The target is an OmpR/PhoB-type domain-containing protein: MKFEHSGTSQAPKKNKPLIFDYGCLTIYGKKNKVSPATFRVFEFLYRNFGKTVSRLELLRIGWPEQQAVLGNVNVSIYQLRMILNDTNYIIENIRGVGFKLIYLEGNKIENNK

The starting binder is an antibody Fv: VH: QVQLQESGPGLVKPSETLSLTCTVSGFSFSGYNYHWVRQAPGKGLEWLGVIDSEGKTKYNTPFTSRLTISVDTSKNQFSLKLSSVTAADTAVYYCARSKNTYFDHWGQGTLVTVSS VL: EIVLTQSPDFQSVTPKEKVTITCRASQSISYFFHWYQQKPDQSPKLLIKHVYQLASGIPSRFSGSGSGTDFTLTINSLEAEDAATYYCQQTKTSPPTFGQGTKLEIK

The two are predicted to dock like this:
């Protein structure tokens, strides 16, 4: 039983000023330069919006031809979370599985069952 | 600038009704949910209930028989009435607003003492 | 109803040290978890929303982490102005509930 409705498994329907320009994420007009790996990690999370993706999947997407470890994924997730801090995008940690990108939308009190 | 301000009597007699009003300013009233939270002296925070701008409410279970929360959007106000009060209802009463579930702004609080 | 249990109840801390406060939920919760700071004779103030997101105007020495049932508030280098009581909150299910509070004092 939810208290308030706030999350969604689908990308927001209205255009948000979220622009993917290789190595740069523009969010609400603010440009954020990111490594190619971090850019690919976020692009993959966004393409799989609302779905949990594993840390290993993110490692392969972010570092396809490089030696890298799962710690590299954690650094990229931290950076993305800082970039998204003032937005309605949440990168949720699914313990033991991976990460999921969601969008906070909703302001209505949920009906009780 | 976002503001919430509680107002109402600071002293209420046992068995009577505690009545408070929260006046909000600096933002559009219809964009948020509005909460009452109380804190007994030296104690933690207790959620009482919520109302939206359309008047839909939820109350914490122990209060469902005694608590009424209402809204007046033309005055940018929402109100609390708690009937049949006892000394156990002595507390600082806060109003707060929420969007996306967290309470981002709170009033300053008003102490209500229930005493003969 | 989801019960939140904070640890410790009280901590006396030297300035510039790292402080960690934990909050354990009786049921698994998602990102519907928040932290508030309450200084003496003041109302609560939102500190961190949705586990890790800093509220507007909150210094970067504050951070939040956790998932499932275990959540942590960290103050990396304590300032004197951080002396306060800290409350965790869940908003996943009705009624929303708060932890019992953790009081931080300066040595």
């Amino acid at each position: 039983m939810k208290f308030e409705h706030s999350g969604t498994s689908q990308a927001p329907k209205k255009n948000k000023p979220l622009i993917f320009d290789y190595g740069c994420l523009t969010i609400y007009g603010k440009k954020n330069k990111v490594s190619p790996a971090t850019f690919r990690v976020f692009e993959f999370l966004y393409r799989n919006f609302g779905k949990t993706v594993s840390r290993l999947e993110l490692l392969r997407i972010g570092w396809p031809e490089q030696q890298a470890v799962l710690g590299n994924v954690n650094v990229s997730i931290y950076q993305l979370r800082m970039i998204l801090n003032d937005t309605n995008y949440i990168i949720e940690n699914i313990r033991g599985v991976g990460f999921k990108l969601i969008y906070l939308e909703g302001n209505k009190i949920e009906n009780n069952k | 600038q976002v503001q919430l301000q509680e107002s109402g009597p600071g002293l209420v007699k046992p068995s009577e009704t505690l009545s408070l009003t929260c006046t909000v300013s600096g933002f559009s009233f219809s964009g948020y949910n509005y909460h009452w939270v109380r804190q007994a002296p030296g104690k933690g925070l207790e959620w009482l209930g919520v109302i939206d701008s359309e008047g839909k409410t939820k109350y914490n279970t122990p209060f469902t028989s005694r608590l009424t929360i209402s809204v007046d959007t033309s005055k940018n106000q929402f109100s609390l009435k708690l009937s049949s009060v006892t000394a156990a209802d002595t507390a600082v009463y806060y109003c707060a607003r929420s969007k996306n579930t967290y309470f981002d702004h709170w009033g300053q609080g008003t102490l209500v003492t229930v005493s003969s | 109803e989801i019960v939140l249990t904070q640890s410790p109840d009280f901590q006396s801390v030297t300035p510039k040290e790292k402080v960690t406060i934990t909050c354990r939920a009786s049921q698994s919760i998602s990102y519907f978890f928040h932290w508030y700071q309450q200084k003496p004779d003041q109302s609560p103030k939102l500190l961190i929303k949705h586990v890790y997101q800093l509220a507007s105007g909150i210094p970067s020495r504050f951070s939040g982490s956790g998932s499932g049932t275990d959540f942590t508030l960290t103050i990396n280098s304590l300032e004197a102005e951080d002396a306060a009581t800290y409350y965790c909150q869940q908003t996943k299910t009705s009624p929303p509930t708060f932890g019992q509070g953790t009081k931080l004092e300066i040595k």

Binder residues are marked HC (heavy chain) or LC (light chain), and unmarked residues are the target's. Numbering is sequential along each chain.

At the start, the light chain meets Arg81 on a helix, Asn85 in a loop, the strand residues Ile90, Ile91, Glu92 and Ile102, and nearby Leu104. The heavy chain reaches the loop carrying Leu104, Asn107 and Ile109, and both chains touch Phe3. All structures and outcomes here are computed, and none has been confirmed by experiment.

## Mutant 1: HC S98G

Problem: HC Ser98, in CDR-H3, hydrogen-bonds to Glu4. What happens when S98G removes its side chain?

Solution: The calculation favors the edit, and this mutant becomes the running best. Glycine holds no lasting contact, but HC Asn100 gains a hydrogen bond to the Leu104 backbone, HC Lys56 meets Ile109, and LC Phe32 meets Ser6. A more flexible loop may let these residues settle against the target.

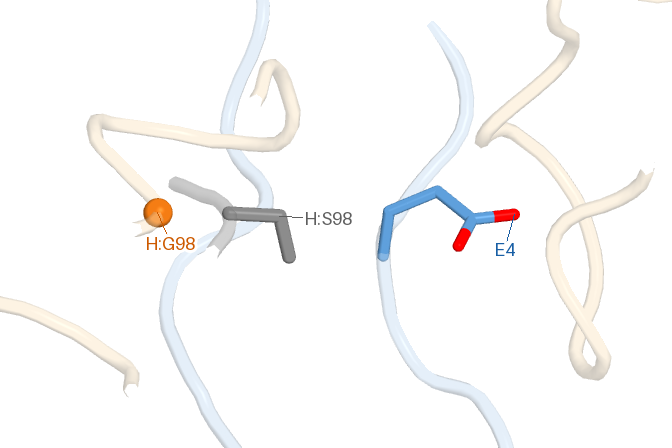
HC S98G beside Glu4, with the old side chain gray, the new residue orange and the target blue. Here and below, any dashes link polar atoms that lie close in one sampled model; the text goes by what most predictions agree on, which may be fewer bonds.

## Mutant 2: HC F103G/LC Y31H

Problem: HC Phe103, in CDR-H3, has no regular target contact, while LC Tyr31, in CDR-L1, lies against Ile90, Glu92 and Leu104. How do glycine and histidine fare in their respective places?

Solution: The pair is disfavored and dropped. The histidine touches Ile102 and Leu104, and hydrogen bonds from HC Asn100 and LC Lys49 disappear. Either the smaller ring or lost support for CDR-H3 could be responsible.

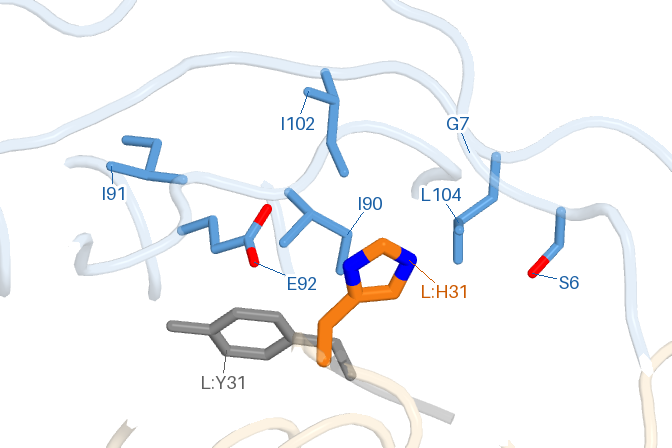
LC Y31H near Ile90, Glu92, Ile102 and Leu104.

## Mutant 3: LC Y31N

Problem: What if LC Tyr31 alone changes, trading its ring over Ile90, Glu92 and Leu104 for asparagine?

Solution: The calculation strongly disfavors this, so tyrosine stays. No reliable arrangement of the complex emerges. A short amide probably cannot cover this largely hydrophobic patch.

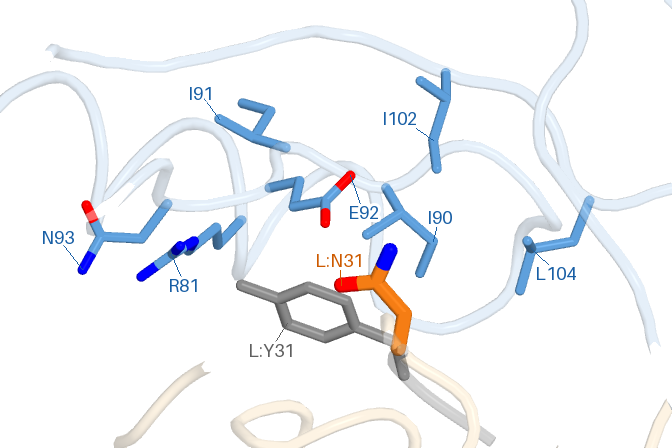
LC Y31N with Ile90, Glu92 and Leu104.

## Mutant 4: HC N100T

Problem: HC Asn100, in CDR-H3, hydrogen-bonds to Asn88 and the Leu104 backbone, and through its own backbone to Asn107. Can threonine stand in?

Solution: Threonine is heavily disfavored and is not kept. The binder cannot be placed with confidence, so any reason is tentative, but branching next to the backbone may distort the loop.

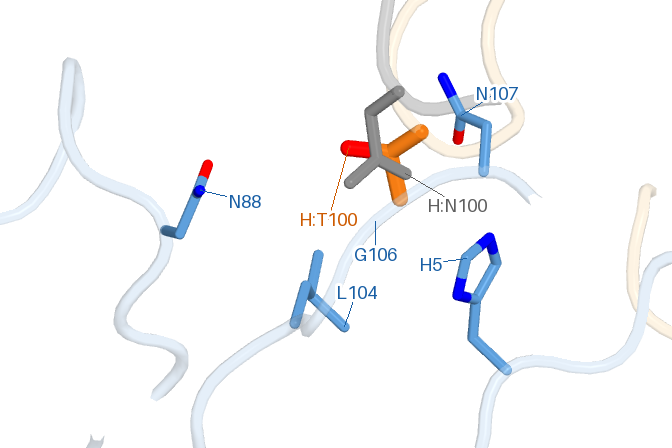
HC N100T with Asn88, Leu104 and Asn107.

## Mutant 5: HC K56N

Problem: HC Lys56, in CDR-H2, rests against Ile109 and Asn111. What does a shorter, neutral asparagine do?

Solution: The calculation is indifferent, and the running best stands. Asparagine keeps only the Ile109 contact, suggesting that lysine's reach and charge add little.

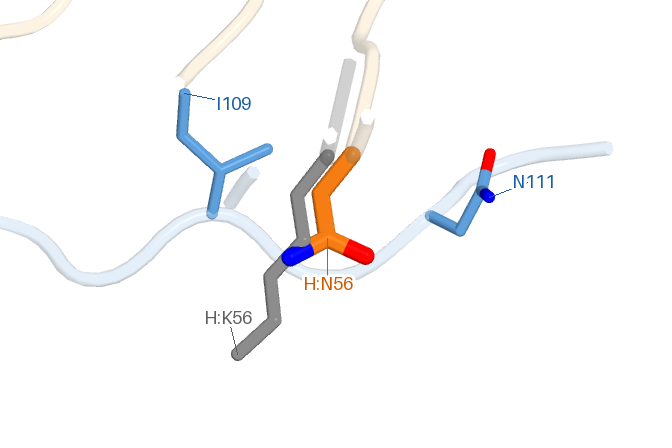
HC K56N beside Ile109 and Asn111.

## Mutant 6: HC K56N/LC Q53K

Problem: LC Gln53, in CDR-L2, hydrogen-bonds to the backbones of Leu84 and Thr87 and touches Asn85 and Ile90. What happens with lysine here, together with HC K56N beside Ile109 and Asn111?

Solution: The pair is favored, and both edits carry forward. LC Lys53 keeps those bonds and adds the Tyr89 backbone, while LC Lys49 trades its bond to Asn85 for a salt bridge with Asp86. HC Asn56 again touches Ile109. Since HC K56N alone was neutral, the likely contributor is the new lysine, whose charged tip suits backbone carbonyls at a helix end.

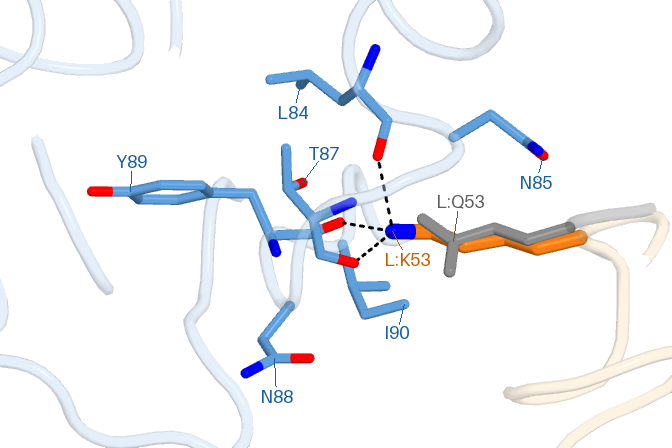
LC Q53K among Leu84, Asn85, Thr87 and Tyr89.

## Mutant 7: LC F32Y

Problem: LC Phe32, in CDR-L1, contacts His5, Ser6, Leu104 and Glu105. Does adding a hydroxyl matter?

Solution: Favored by the calculation, tyrosine joins the running best. It stays on Leu104 and hydrogen-bonds to the Glu105 backbone, plausibly anchoring the ring. The binder also shifts, with HC Asn56 bonding to Asn111 and HC Thr101 meeting Asn107.

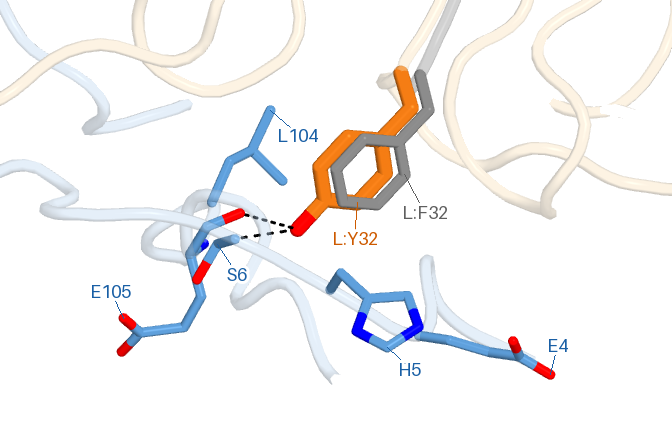
LC F32Y with His5, Ser6, Leu104 and Glu105.

## Mutant 8: LC H50P

Problem: LC His50, in CDR-L2, sits against Ile90 and Leu104. How does proline fare there?

Solution: It is strongly disfavored, and histidine remains. Proline touches the same residues, but HC Asn100 and LC Tyr32 lose their bonds to the target backbone. Its rigid ring may disturb how the neighboring loops sit.

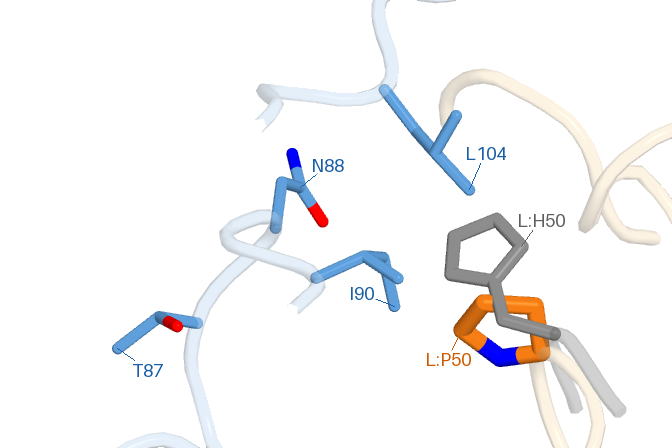
LC H50P near Ile90 and Leu104.

## Mutant 9: LC Y32K

Problem: LC Tyr32 covers Leu104 and bonds to the backbone of Glu105. What about a lysine near that acidic residue?

Solution: The calculation disfavors it, so tyrosine stays. Lysine finds no stable partner, and the binder moves, gaining bonds to Asn107 but losing those to Leu104 and Asn111. Charge apparently cannot replace the ring and hydroxyl.

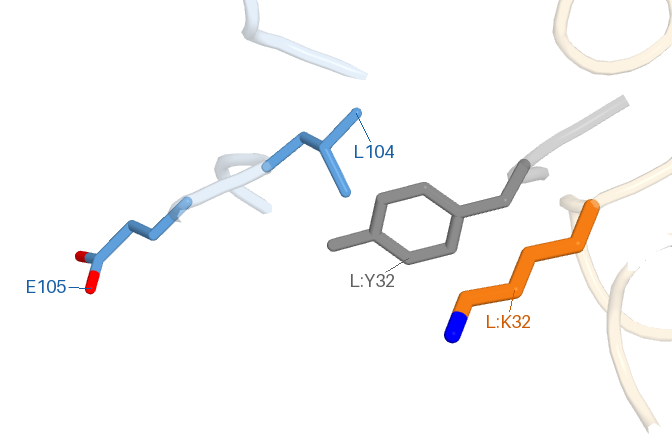
LC Y32K beside Leu104 and Glu105.

## Mutant 10: LC K53Q

Problem: LC Lys53 bonds to the backbones of Leu84, Thr87 and Tyr89. What follows from restoring glutamine?

Solution: The reversal is disfavored and discarded. Glutamine misses Tyr89, the binder shifts, and HC Thr57 loses its backbone bond to Asn111. This single edit supports crediting lysine in mutant 6.

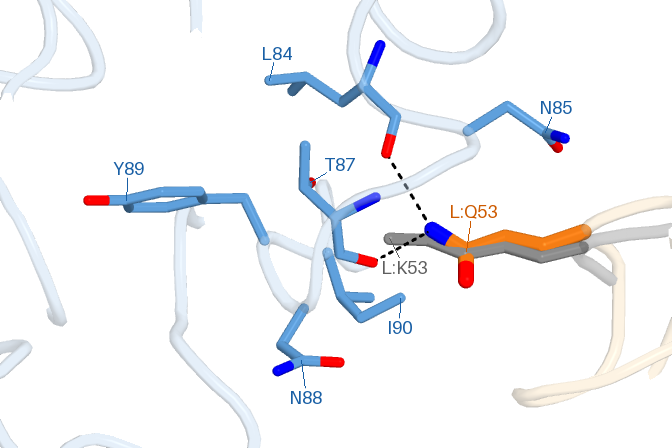
LC K53Q with Leu84, Thr87 and Tyr89.

## Mutant 11: LC Y32Q

Problem: Can glutamine, also a hydrogen-bond donor, take over from LC Tyr32 at Leu104 and the Glu105 backbone?

Solution: Glutamine is disfavored, leaving the running best unchanged. It only grazes Glu105, although HC Asn100 gains a bond to Asn88. The position seems to need a ring as well as a donor.

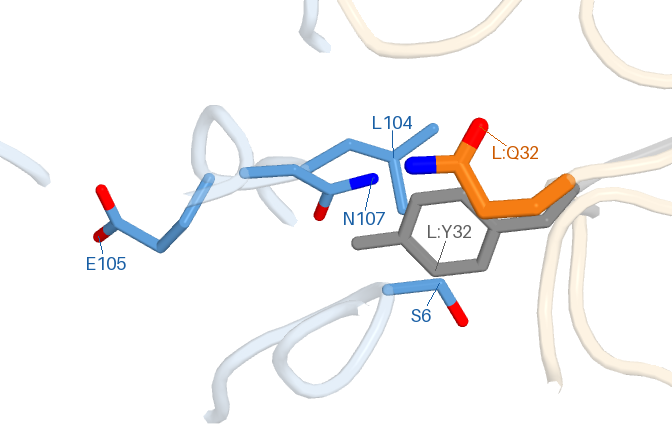
LC Y32Q near Leu104 and Glu105.

## Mutant 12: LC L54F

Problem: LC Leu54, in CDR-L2, bonds to Asn85 through its own backbone. What does the larger phenylalanine change?

Solution: The outcome is about level, and leucine is retained. Phenylalanine preserves the bond and reaches Met82, but the binder shifts and HC Asn100 swaps its Leu104 bond for one to Asn88. Gains and losses may cancel.

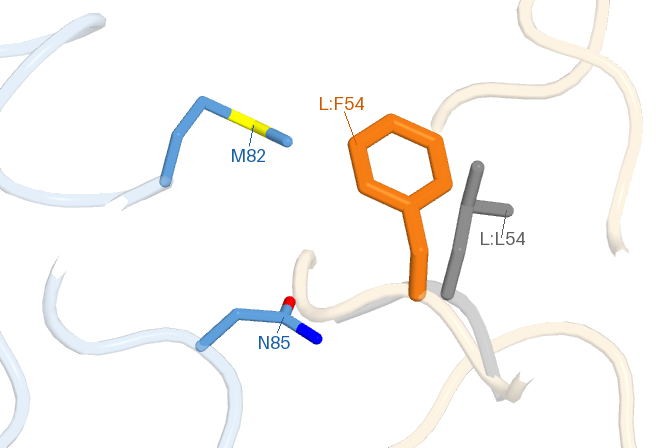
LC L54F beside Met82 and Asn85.

## Mutant 13: HC N100E

Problem: HC Asn100 now leans on Asn88 and bonds to the Leu104 backbone. How is a negatively charged glutamate received?

Solution: The calculation shows no real preference, so asparagine stays. Glutamate hydrogen-bonds to Asn88, while HC Thr101 leaves Asn107. Unlike threonine, tried on an earlier design, it has no branch beside the backbone, which may explain the tolerance.

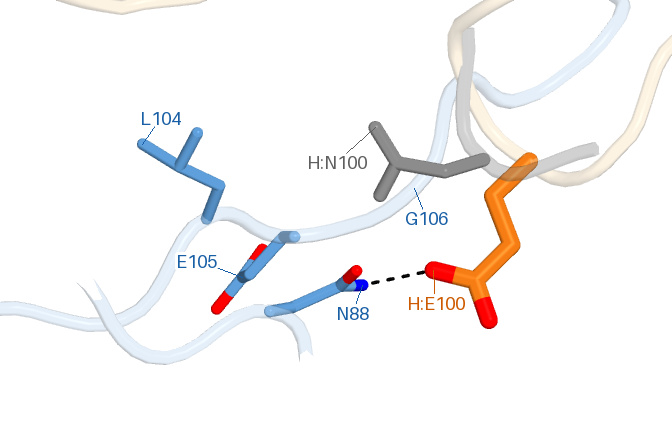
HC N100E with Asn88 and Leu104.

## Mutant 14: LC K92I

Problem: LC Lys92, in CDR-L3, has no persistent target contact in the running best. What does a hydrophobic isoleucine do here?

Solution: This edit is disfavored and left behind. Isoleucine merely brushes Phe3, and the binder moves, breaking heavy-chain contacts with Leu104, Gly106 and Asn111 while gaining others at Asn88 and Ile102. The cost appears to be indirect.

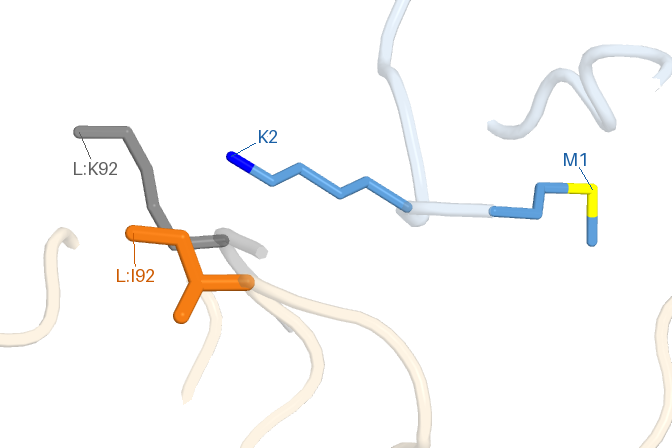
LC K92I near Met1 and Lys2.

## Mutant 15: HC Y59N/N100H

Problem: HC Tyr59, in CDR-H2, skims Asn112, and HC Asn100 engages Asn88 and Leu104. What if they become asparagine and histidine, respectively?

Solution: Neither favored nor disfavored, the pair is not adopted. HC Asn59 still skims Asn112, while HC His100 touches Asn88 and bonds to the backbones of Leu104, Glu105 and Gly106. The contacts do not explain why this richer network brings no gain.

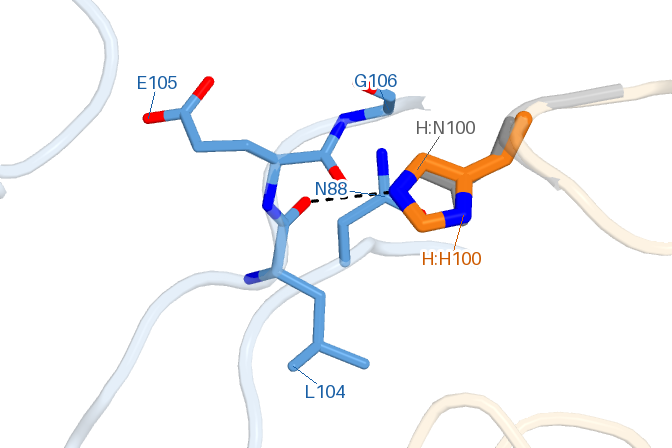
HC N100H with Asn88, Leu104, Glu105 and Gly106.

## Mutant 16: LC K53T

Problem: LC Lys53 touches Asn85 and Ile90 and bonds to the Leu84, Thr87 and Tyr89 backbones. Can threonine's hydroxyl serve instead?

Solution: The calculation disfavors it by a wide margin, and lysine stays. Of those contacts only Asn85 survives, and new heavy-chain contacts with Met1 and Asn88 do not compensate. Threonine is probably too short to reach the carbonyls.

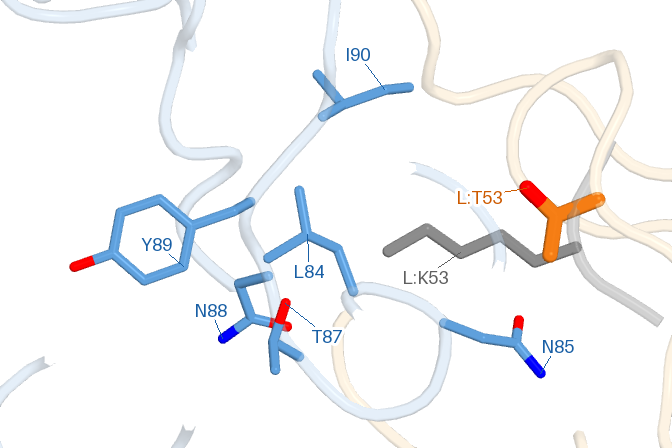
LC K53T among Leu84, Asn85, Thr87 and Tyr89.

## Mutant 17: HC N33L

Problem: HC Asn33, in CDR-H1, lies against Ile109. How does leucine suit that hydrophobic neighbor?

Solution: Little changes, and the running best holds. Leucine contacts Asn107 as well as Ile109, but the binder shifts and loses bonds to Leu104 and Asn111, perhaps offsetting the added packing.

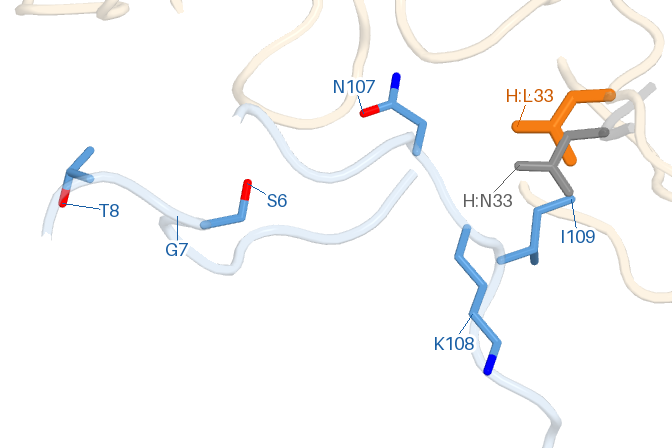
HC N33L near Asn107 and Ile109.

## Mutant 18: LC T93I

Problem: LC Thr93, in CDR-L3, makes no sustained contact with the target. Does isoleucine alter the picture?

Solution: The result is essentially a tie, so threonine remains. Isoleucine does not engage the target either, which probably explains it.

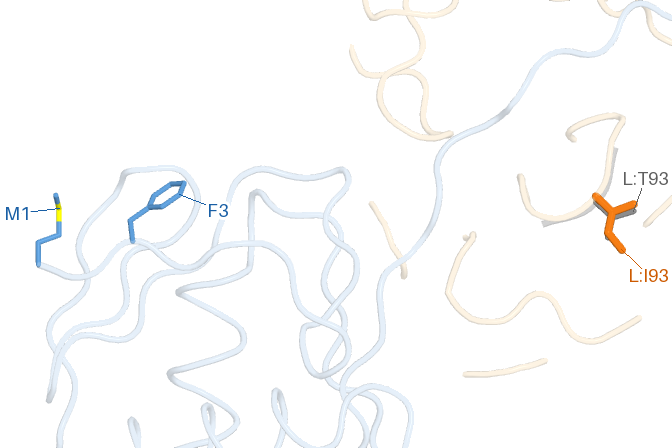
LC T93I with Met1 and Phe3.

## What this target wants

The overall best design carries HC K56N/S98G and LC F32Y/Q53K: VH: QVQLQESGPGLVKPSETLSLTCTVSGFSFSGYNYHWVRQAPGKGLEWLGVIDSEGNTKYNTPFTSRLTISVDTSKNQFSLKLSSVTAADTAVYYCARGKNTYFDHWGQGTLVTVSS VL: EIVLTQSPDFQSVTPKEKVTITCRASQSISYYFHWYQQKPDQSPKLLIKHVYKLASGIPSRFSGSGSGTDFTLTINSLEAEDAATYYCQQTKTSPPTFGQGTKLEIK

The calculation strongly favors it over the starting binder, though its predicted interface is only moderately certain.

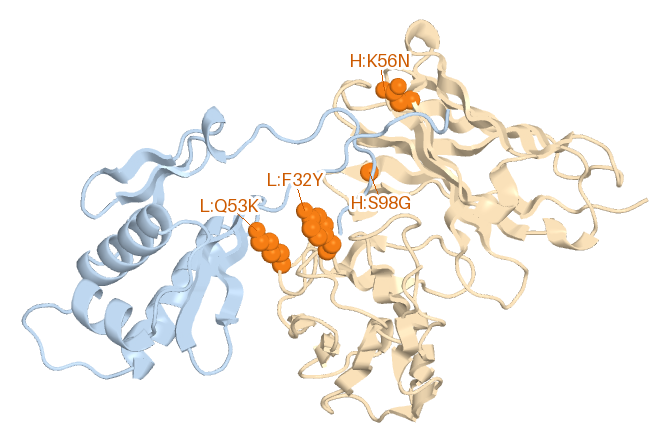
The final complex, with the target pale blue, the binder pale orange and the changed side chains as orange spheres.

The predictions favor light-chain rings over the hydrophobic patch at Ile90 and Leu104. LC Tyr31 and LC His50 cover both residues, and LC Tyr32 combines packing on Leu104 with a bond to the Glu105 backbone. LC Tyr52 also lies on Ile90, though no edit tests it. At LC position 53, they favor a long, positive donor that reaches the backbones of Leu84, Thr87 and Tyr89, with lysine ahead of glutamine and far ahead of threonine.

On the heavy chain, the predictions favor glycine over serine at position 98. They are more permissive at HC positions 33 and 56, around Ile109, and at HC position 100, which accepts asparagine, glutamate or, in a paired edit, histidine.

The changes they advise against are non-aromatic polar residues at LC positions 31 and 32, proline at LC 50, a short side chain at LC 53, isoleucine at LC 92 and threonine at HC 100. Extra contacts alone do not ensure better predicted binding. The favored design keeps the hydrophobic patch covered while hydrogen-bonding to the exposed backbone around it.